The target is a bacterial DUF3387 domain-containing protein.

Target sequence: MAKKGKTDPTPTEAQVEQYEMLYPILTNLLVETKELSKKKPDNPLNKLKVQMVNKILLQVKDVLANDPALQFLDMLDDETLPSNSDAVFIIAQYEAAMEQFRSKHYYQDKNTYKMRWHTK

Starting nanobody, numbered sequentially along the chain: QVQLVESGGRLVQTGGSLRLSCAASGDTSGVYNQGWFRQAPGKEREFVAAIVVVLGITYYADSVAGRFTISRDNAKNTVALQMNSLKPEDTAIYYCAASFAVFFDLGYHYWGQGTQVTVSS

Co-folded model of the target and the binder:
Amino acid sequence: MAKKGKTDPTPTEAQVEQYEMLYPILTNLLVETKELSKKKPDNPLNKLKVQMVNKILLQVKDVLANDPALQFLDMLDDETLPSNSDAVFIIAQYEAAMEQFRSKHYYQDKNTYKMRWHTK
Amino acid sequence: QVQLVESGGRLVQTGGSLRLSCAASGDTSGVYNQGWFRQAPGKEREFVAAIVVVLGITYYADSVAGRFTISRDNAKNTVALQMNSLKPEDTAIYYCAASFAVFFDLGYHYWGQGTQVTVSS
Repeated sequence: MAKKGKTDPTPTEAQVEQYEMLYPILTNLLVETKELSKKKPDNPLNKLKVQMVNKILLQVKDVLANDPALQFLDMLDDETLPSNSDAVFIIAQYEAAMEQFRSKHYYQDKNTYKMRWHTK
Repeated sequence: QVQLVESGGRLVQTGGSLRLSCAASGDTSGVYNQGWFRQAPGKEREFVAAIVVVLGITYYADSVAGRFTISRDNAKNTVALQMNSLKPEDTAIYYCAASFAVFFDLGYHYWGQGTQVTVSS
């Protein structure tokens, strides 16, 4: 049986590029969804917003394709529509997974003391 | 400090095609969303299409899905709206917009002056 830690490979340059473009967008999405939830936590997130969120979450899953956290990341239900507060909970899981991904593959270069990604 | 300039609006016949363009200038850092809205006489401004900058994810109003295509030219910092199978109901002033928000309906921060599209029977 493969060990979980040993099946978590170093990201490619392409994955890192996607991560860097995607992370600030995901962070802003969470903030915006939290603002909706503060005003009306139980209101459903409308279908168009659910579609917008899910398209972004799919790209997050693509970045995390080989990460063990992927198995716990749910999409928003675009038929029954989540409440604003449920959407916050789900999106926050993706942000946490991205933070953990960075912490695993981001290091301080001994020569320059700058933070860098391990890449293949 | 973003300026948006639309072009391409004109009179076209039903079933025709038209391509609108929107050039963005100024400090576009922090712009996450660019889109097109339209306003017909006596009606409220309504969403047409949006694109999440950098990611290239696109969204469309139901009334235009399958007929209109939004795209972005990153090199020219322009956004285009290709409109096919035009109907008289598409007659409106079309506005380009840019936003710091990811959700396009939380309010756009910058607007162009608009370009008139008229679809004749």

All structures and binding effects described here are computational predictions, with no experimental measurement behind them.

The first candidate carries V102R in CDR3, where the binder's valine rests against target I25 and its backbone hydrogen-bonds to target E32. It ranks far worse than the starting nanobody, which remains the parent sequence. The complex can no longer be modelled reliably, possibly because a long, charged side chain fits poorly against this nonpolar patch.

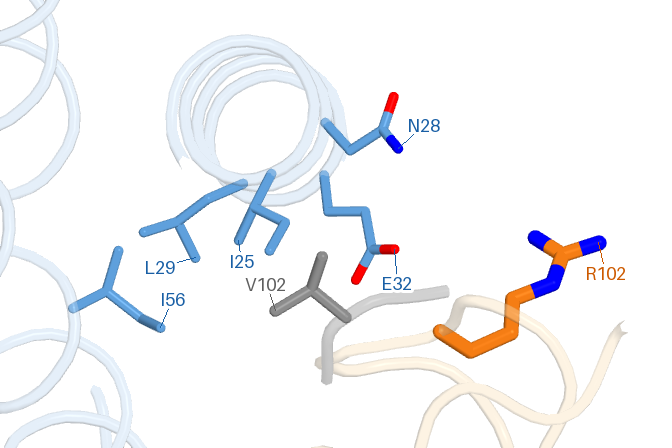
V102R beside target I25, N28, L29 and E32, with the old side chain in gray, the new one in orange and target residues in blue. Each close-up shows one of several predicted models, with close polar atoms joined by dashes; the text counts only contacts that most of the models share.

D105Y replaces a CDR3 aspartate that lies against target K49 and forms a salt bridge with it. The substitution is predicted to be very harmful and is dropped. No dependable binding arrangement emerges, suggesting that the charge pair helps position the loop and a neutral aromatic ring cannot replace it.

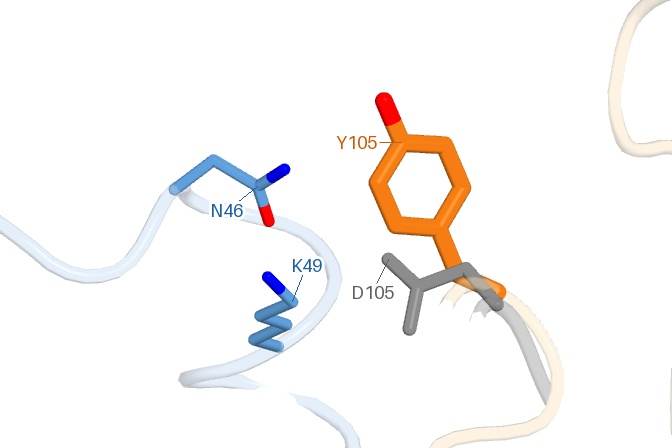
D105Y with target N46 and K49.

L106R changes the neighboring leucine, which contacts target E32. The candidate scores about level with the parent sequence and is not adopted. Arginine only grazes target L36, and it forms no salt bridge with target E32 despite their opposite charges.

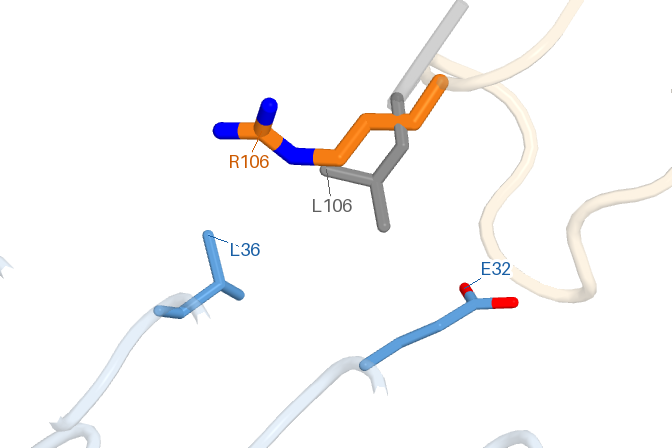
L106R with target E32 and L36.

L106A shortens the same leucine that sits against target E32. This candidate ranks better and becomes the parent sequence. Alanine makes no lasting target contact. Binder V102 gains target N28, while binder F103 loses target M52 and binder F104 loses its packing against target L48 and M52. Removing bulk may let CDR3 settle differently, but the contacts do not clearly explain the gain.

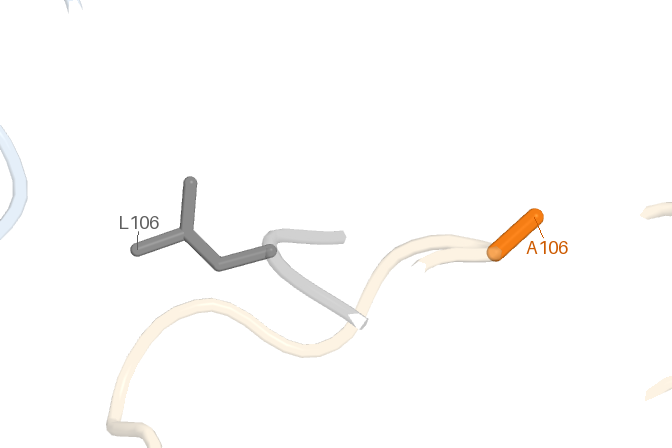
L106A, with the old binder overlaid on the new pose and no target residue near enough to draw.

The next candidate combines V31I in CDR1 with V102L and F104W in CDR3. Binder V31 has no persistent target contact, V102 touches target I25, N28, L29 and E32, and F104 brushes target M52. The combination is a poorer predicted binder and is set aside. I31 stays off the target, L102 trades packing against target E32 for M52 while keeping its backbone bond, and W104 meets target L48. Binder F103 regains target M52 but loses T33. No single substitution can be blamed from this comparison.

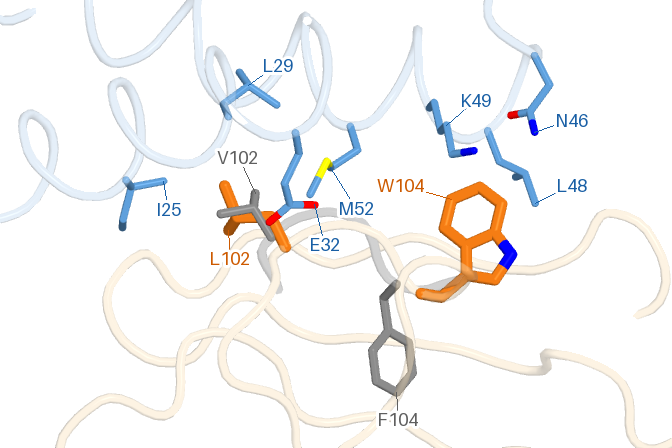
V102L and F104W with target I25, L29, E32, L48 and M52.

V102L alone lengthens the valine that lies among target I25, N28, L29 and E32. The modelled interface deteriorates, so the parent sequence stands. Leucine again reaches target M52, and several other nonpolar contacts appear. However, binder Y59 in CDR2 loses target Q51 and K55, along with its hydrogen bond to the backbone of target M52. The extra bulk may shift the binder at a cost to CDR2 in this background.

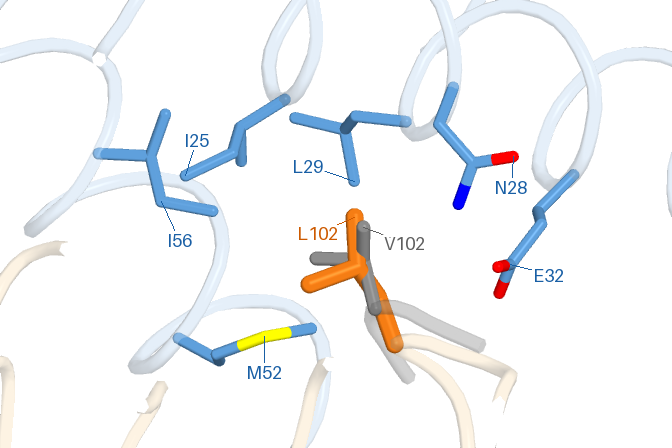
V102L with target I25, N28, L29, E32 and M52.

V31I and V102L are next joined by Y108P in CDR3. Of the original residues, only V102 steadily touches the target, at I25, N28, L29 and E32. This candidate scores above the parent sequence, and all three substitutions are carried forward. L102 reaches target M52, as do binder V52 and F103, and the backbone of framework Y60 bonds to target Q51. Binder Y32 loses target I25, and Y59 loses target K55 and its bond to M52. Neither I31 nor P108 holds a target contact. Proline may restrain the loop in a shape that suits leucine, although its effect is not isolated.

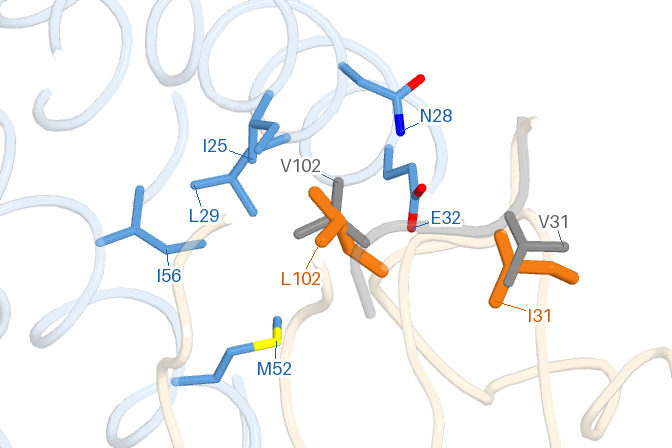
V102L and V31I with target I25, N28, L29, E32 and M52.

Y32K replaces the CDR1 tyrosine that rests on target N28. It is predicted to be harmless but brings no gain, so tyrosine stays. Lysine keeps that contact, while binder L102 loses target M52. The lysine's hydrocarbon stem can apparently stand in for the ring.

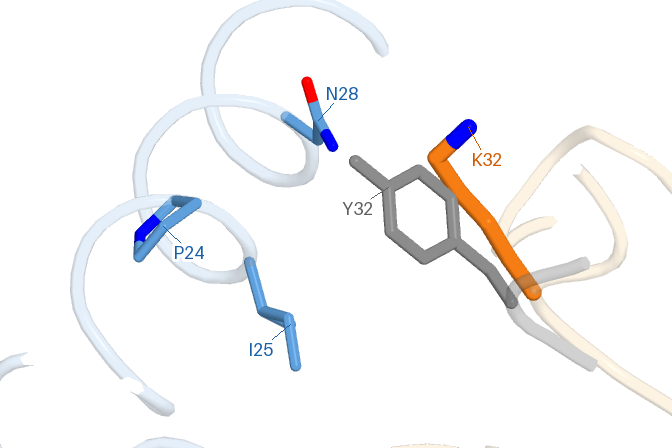
Y32K with target P24, I25 and N28.

Another candidate combines Y32K with G30R in CDR1 and S99I in CDR3. Binder Y32 touches target N28, whereas G30 and S99 have no stable partner on the target. It ranks worse than the parent sequence and is discarded. R30 and I99 find no partner either, and K32 only skims target N28. Binder Y59 and Y60 lose target Q51, and L102 loses target M52. Since Y32K alone is neutral, the added substitutions may disturb the loops, by themselves or together with the lysine.

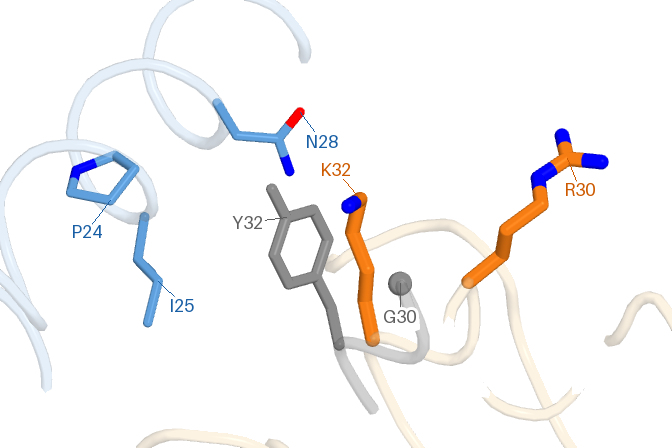
Y32K and G30R with target P24, I25 and N28.

F103W enlarges a CDR3 ring seated between two helical stretches of the target, with L29, E32, T33 and L36 on one side and K49, M52 and V53 on the other. The candidate scores far below the parent sequence, and phenylalanine is retained. Tryptophan adds a hydrogen bond to target E32 but loses T33 and L36. Binder Y60 also loses its bond to target Q51, and L102 loses target M52. The pocket probably fits the smaller ring too closely for an extra bond to compensate.

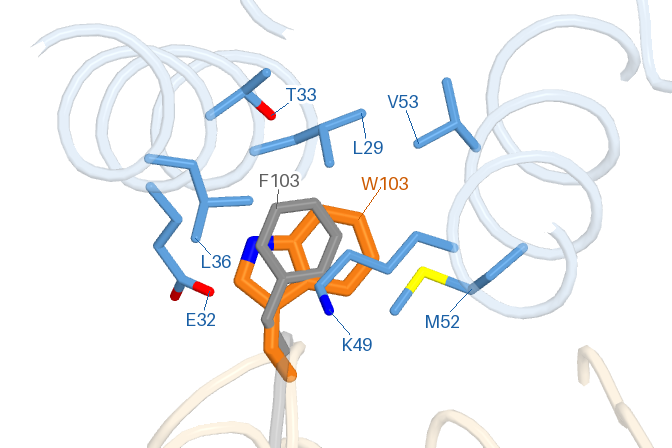
F103W among target L29, E32, T33, L36, K49, M52 and V53.

Y32S comes together with the CDR2 substitutions L55S and T58A. Binder Y32 contacts target N28, while L55 covers target L22, I25 and I56 and bonds through its backbone to target Q59. The T58 backbone bonds to target K55. The result is a much poorer predicted binder and is not kept. S32 leaves the target, S55 touches only target M21, and A58 preserves the backbone bond. Losing leucine's nonpolar coverage is a plausible cause, though the effects cannot be separated.

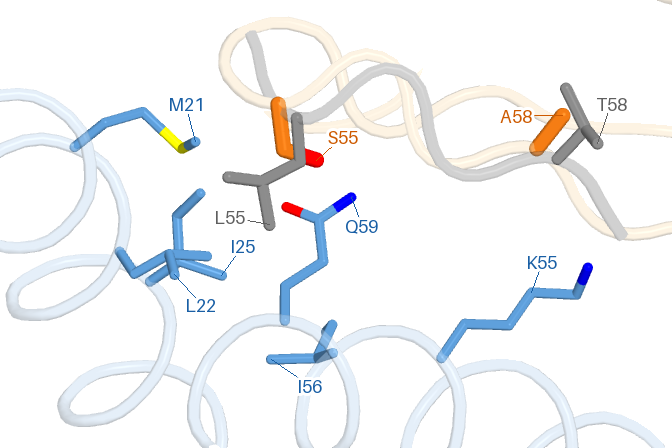
L55S and T58A with target M21, L22, I25, K55, I56 and Q59.

F104W, now on its own, replaces a CDR3 phenylalanine with no lasting target contact in the current parent sequence. The substitution is predicted to be helpful and is carried forward. Tryptophan has no lasting contact either, so direct contacts do not explain the gain. The larger ring might support the loop from within the binder.

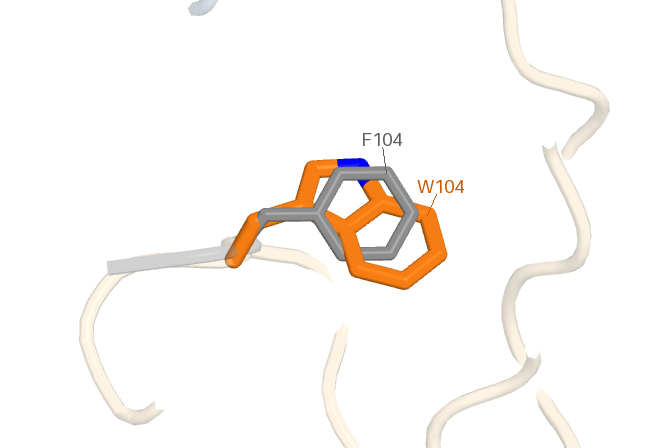
F104W, with no target residue close enough to show.

D105W replaces the aspartate that pairs with target K49. The modelled interface deteriorates sharply, leaving the parent sequence unchanged. Tryptophan lies against target E32 and L36, and the salt bridge is gone. Binder L55 loses its bond to target Q59, and Y59 and Y60 lose target Q51. As with D105Y, the likely cause is lost charge pairing, added bulk or both.

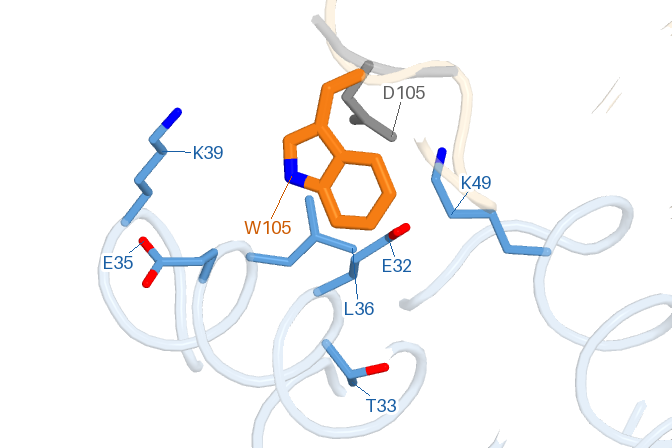
D105W with target E32, L36 and K49.

V52Y puts an aromatic ring in place of the CDR2 valine that touches target M52. This candidate ranks far worse and is dropped. Tyrosine contacts target I25 instead. Binder Y32 gains a bond to target N28 and D105 reaches target L36, but CDR2 loses its contacts with target Q59 and Q51. The ring probably pushes that loop away from the helix it normally follows.

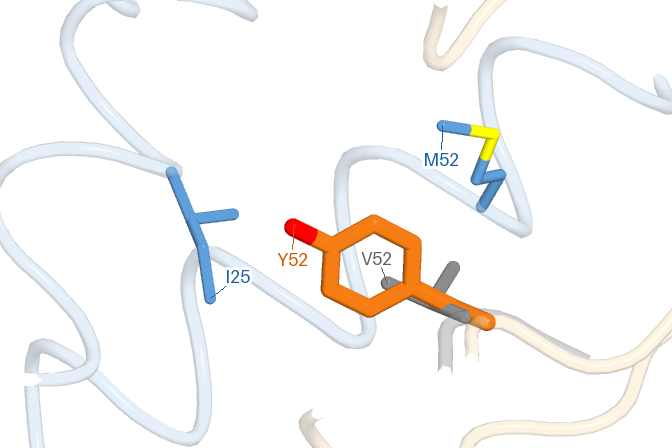
V52Y with target I25 and M52.

L102V restores the original valine where leucine touches target I25, L29 and M52 and bonds through its backbone to target E32. The reversal is predicted to be very harmful, and leucine stays. Valine keeps the bond and contacts target L29 and E32, but misses I25 and M52. Binder Y32, V52 and V54 lose target N28, M52 and I25, respectively, although Y59 recovers earlier contacts. Because leucine was unfavorable when introduced alone, its value appears to depend on the substitutions acquired since.

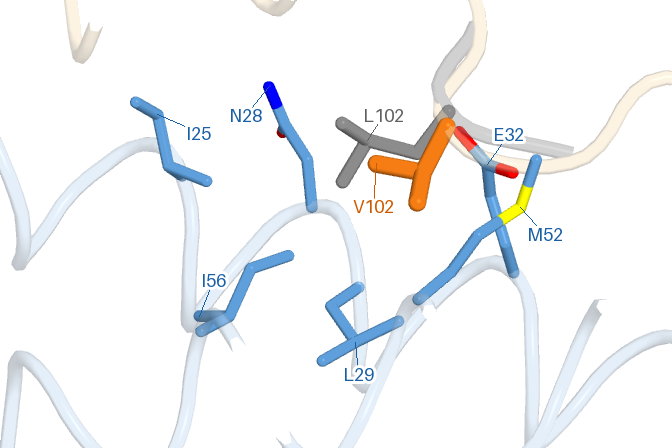
L102V with target I25, L29, E32 and M52.

L55E, A101G and F103A alter CDR2 and CDR3 together. Binder L55 covers target M21, L22, I25 and I56, A101 lightly touches target E32, and F103 fills the pocket around target L29 and V53. The candidate scores far below the parent sequence and is discarded. No reliable complex is obtained. Placing a charge on a nonpolar patch, emptying the pocket and loosening the loop could each contribute.

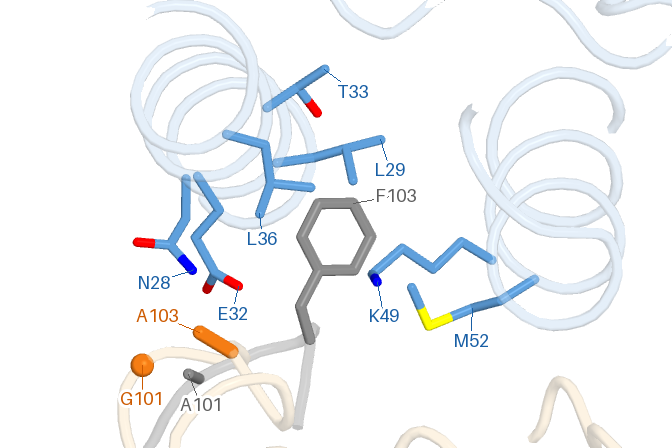
F103A and A101G, overlaid on the earlier design's pose, with target L29, E32, T33, L36, K49 and M52.

The best design overall carries V31I, V102L, F104W, L106A and Y108P. It ranks far better than the starting nanobody, and its interface is predicted with confidence.

Final sequence: QVQLVESGGRLVQTGGSLRLSCAASGDTSGIYNQGWFRQAPGKEREFVAAIVVVLGITYYADSVAGRFTISRDNAKNTVALQMNSLKPEDTAIYYCAASFALFWDAGPHYWGQGTQVTVSS

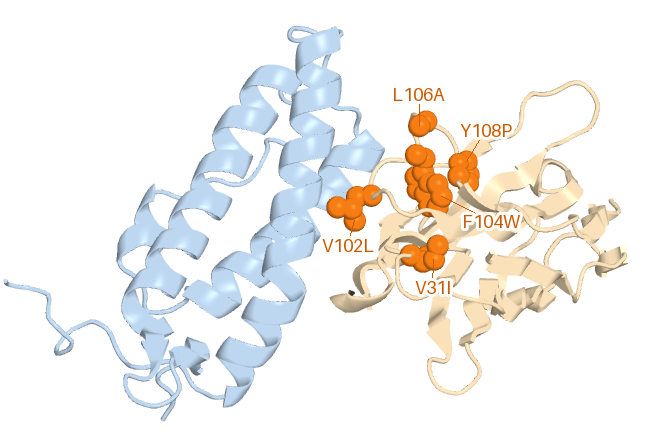
The final complex, with the target in pale blue, the binder in pale orange and side chains that differ from the start as orange spheres.

The predictions favor a binder that covers the target's nonpolar helical surface with closely sized side chains. In CDR3, this means phenylalanine at 103 in the pocket around target L29, L36 and V53, and aspartate at 105 opposite target K49. Leucine at 102 spans target I25, L29 and M52, but is favored only in designs that also carry I31 and P108. Alanine at 106 and, in the later background, tryptophan at 104 help without steady target contact.

In CDR2, the predictions favor compact valine at 52 against target M52 and, on evidence from combined substitutions, leucine at 55 over target M21, L22, I25 and I56. Binder V54, I57 and Y59 extend this surface, and backbone hydrogen bonds reach target E32, Q51, K55 and Q59. Framework F47 contacts target L48 and framework D62 pairs with target K47, though neither is varied. Binder position 32 accepts tyrosine or lysine. The models disfavor arginine at 102, tryptophan at 103, tyrosine at 52, large aromatics at 105, and combinations that make position 55 polar or remove the ring at 103.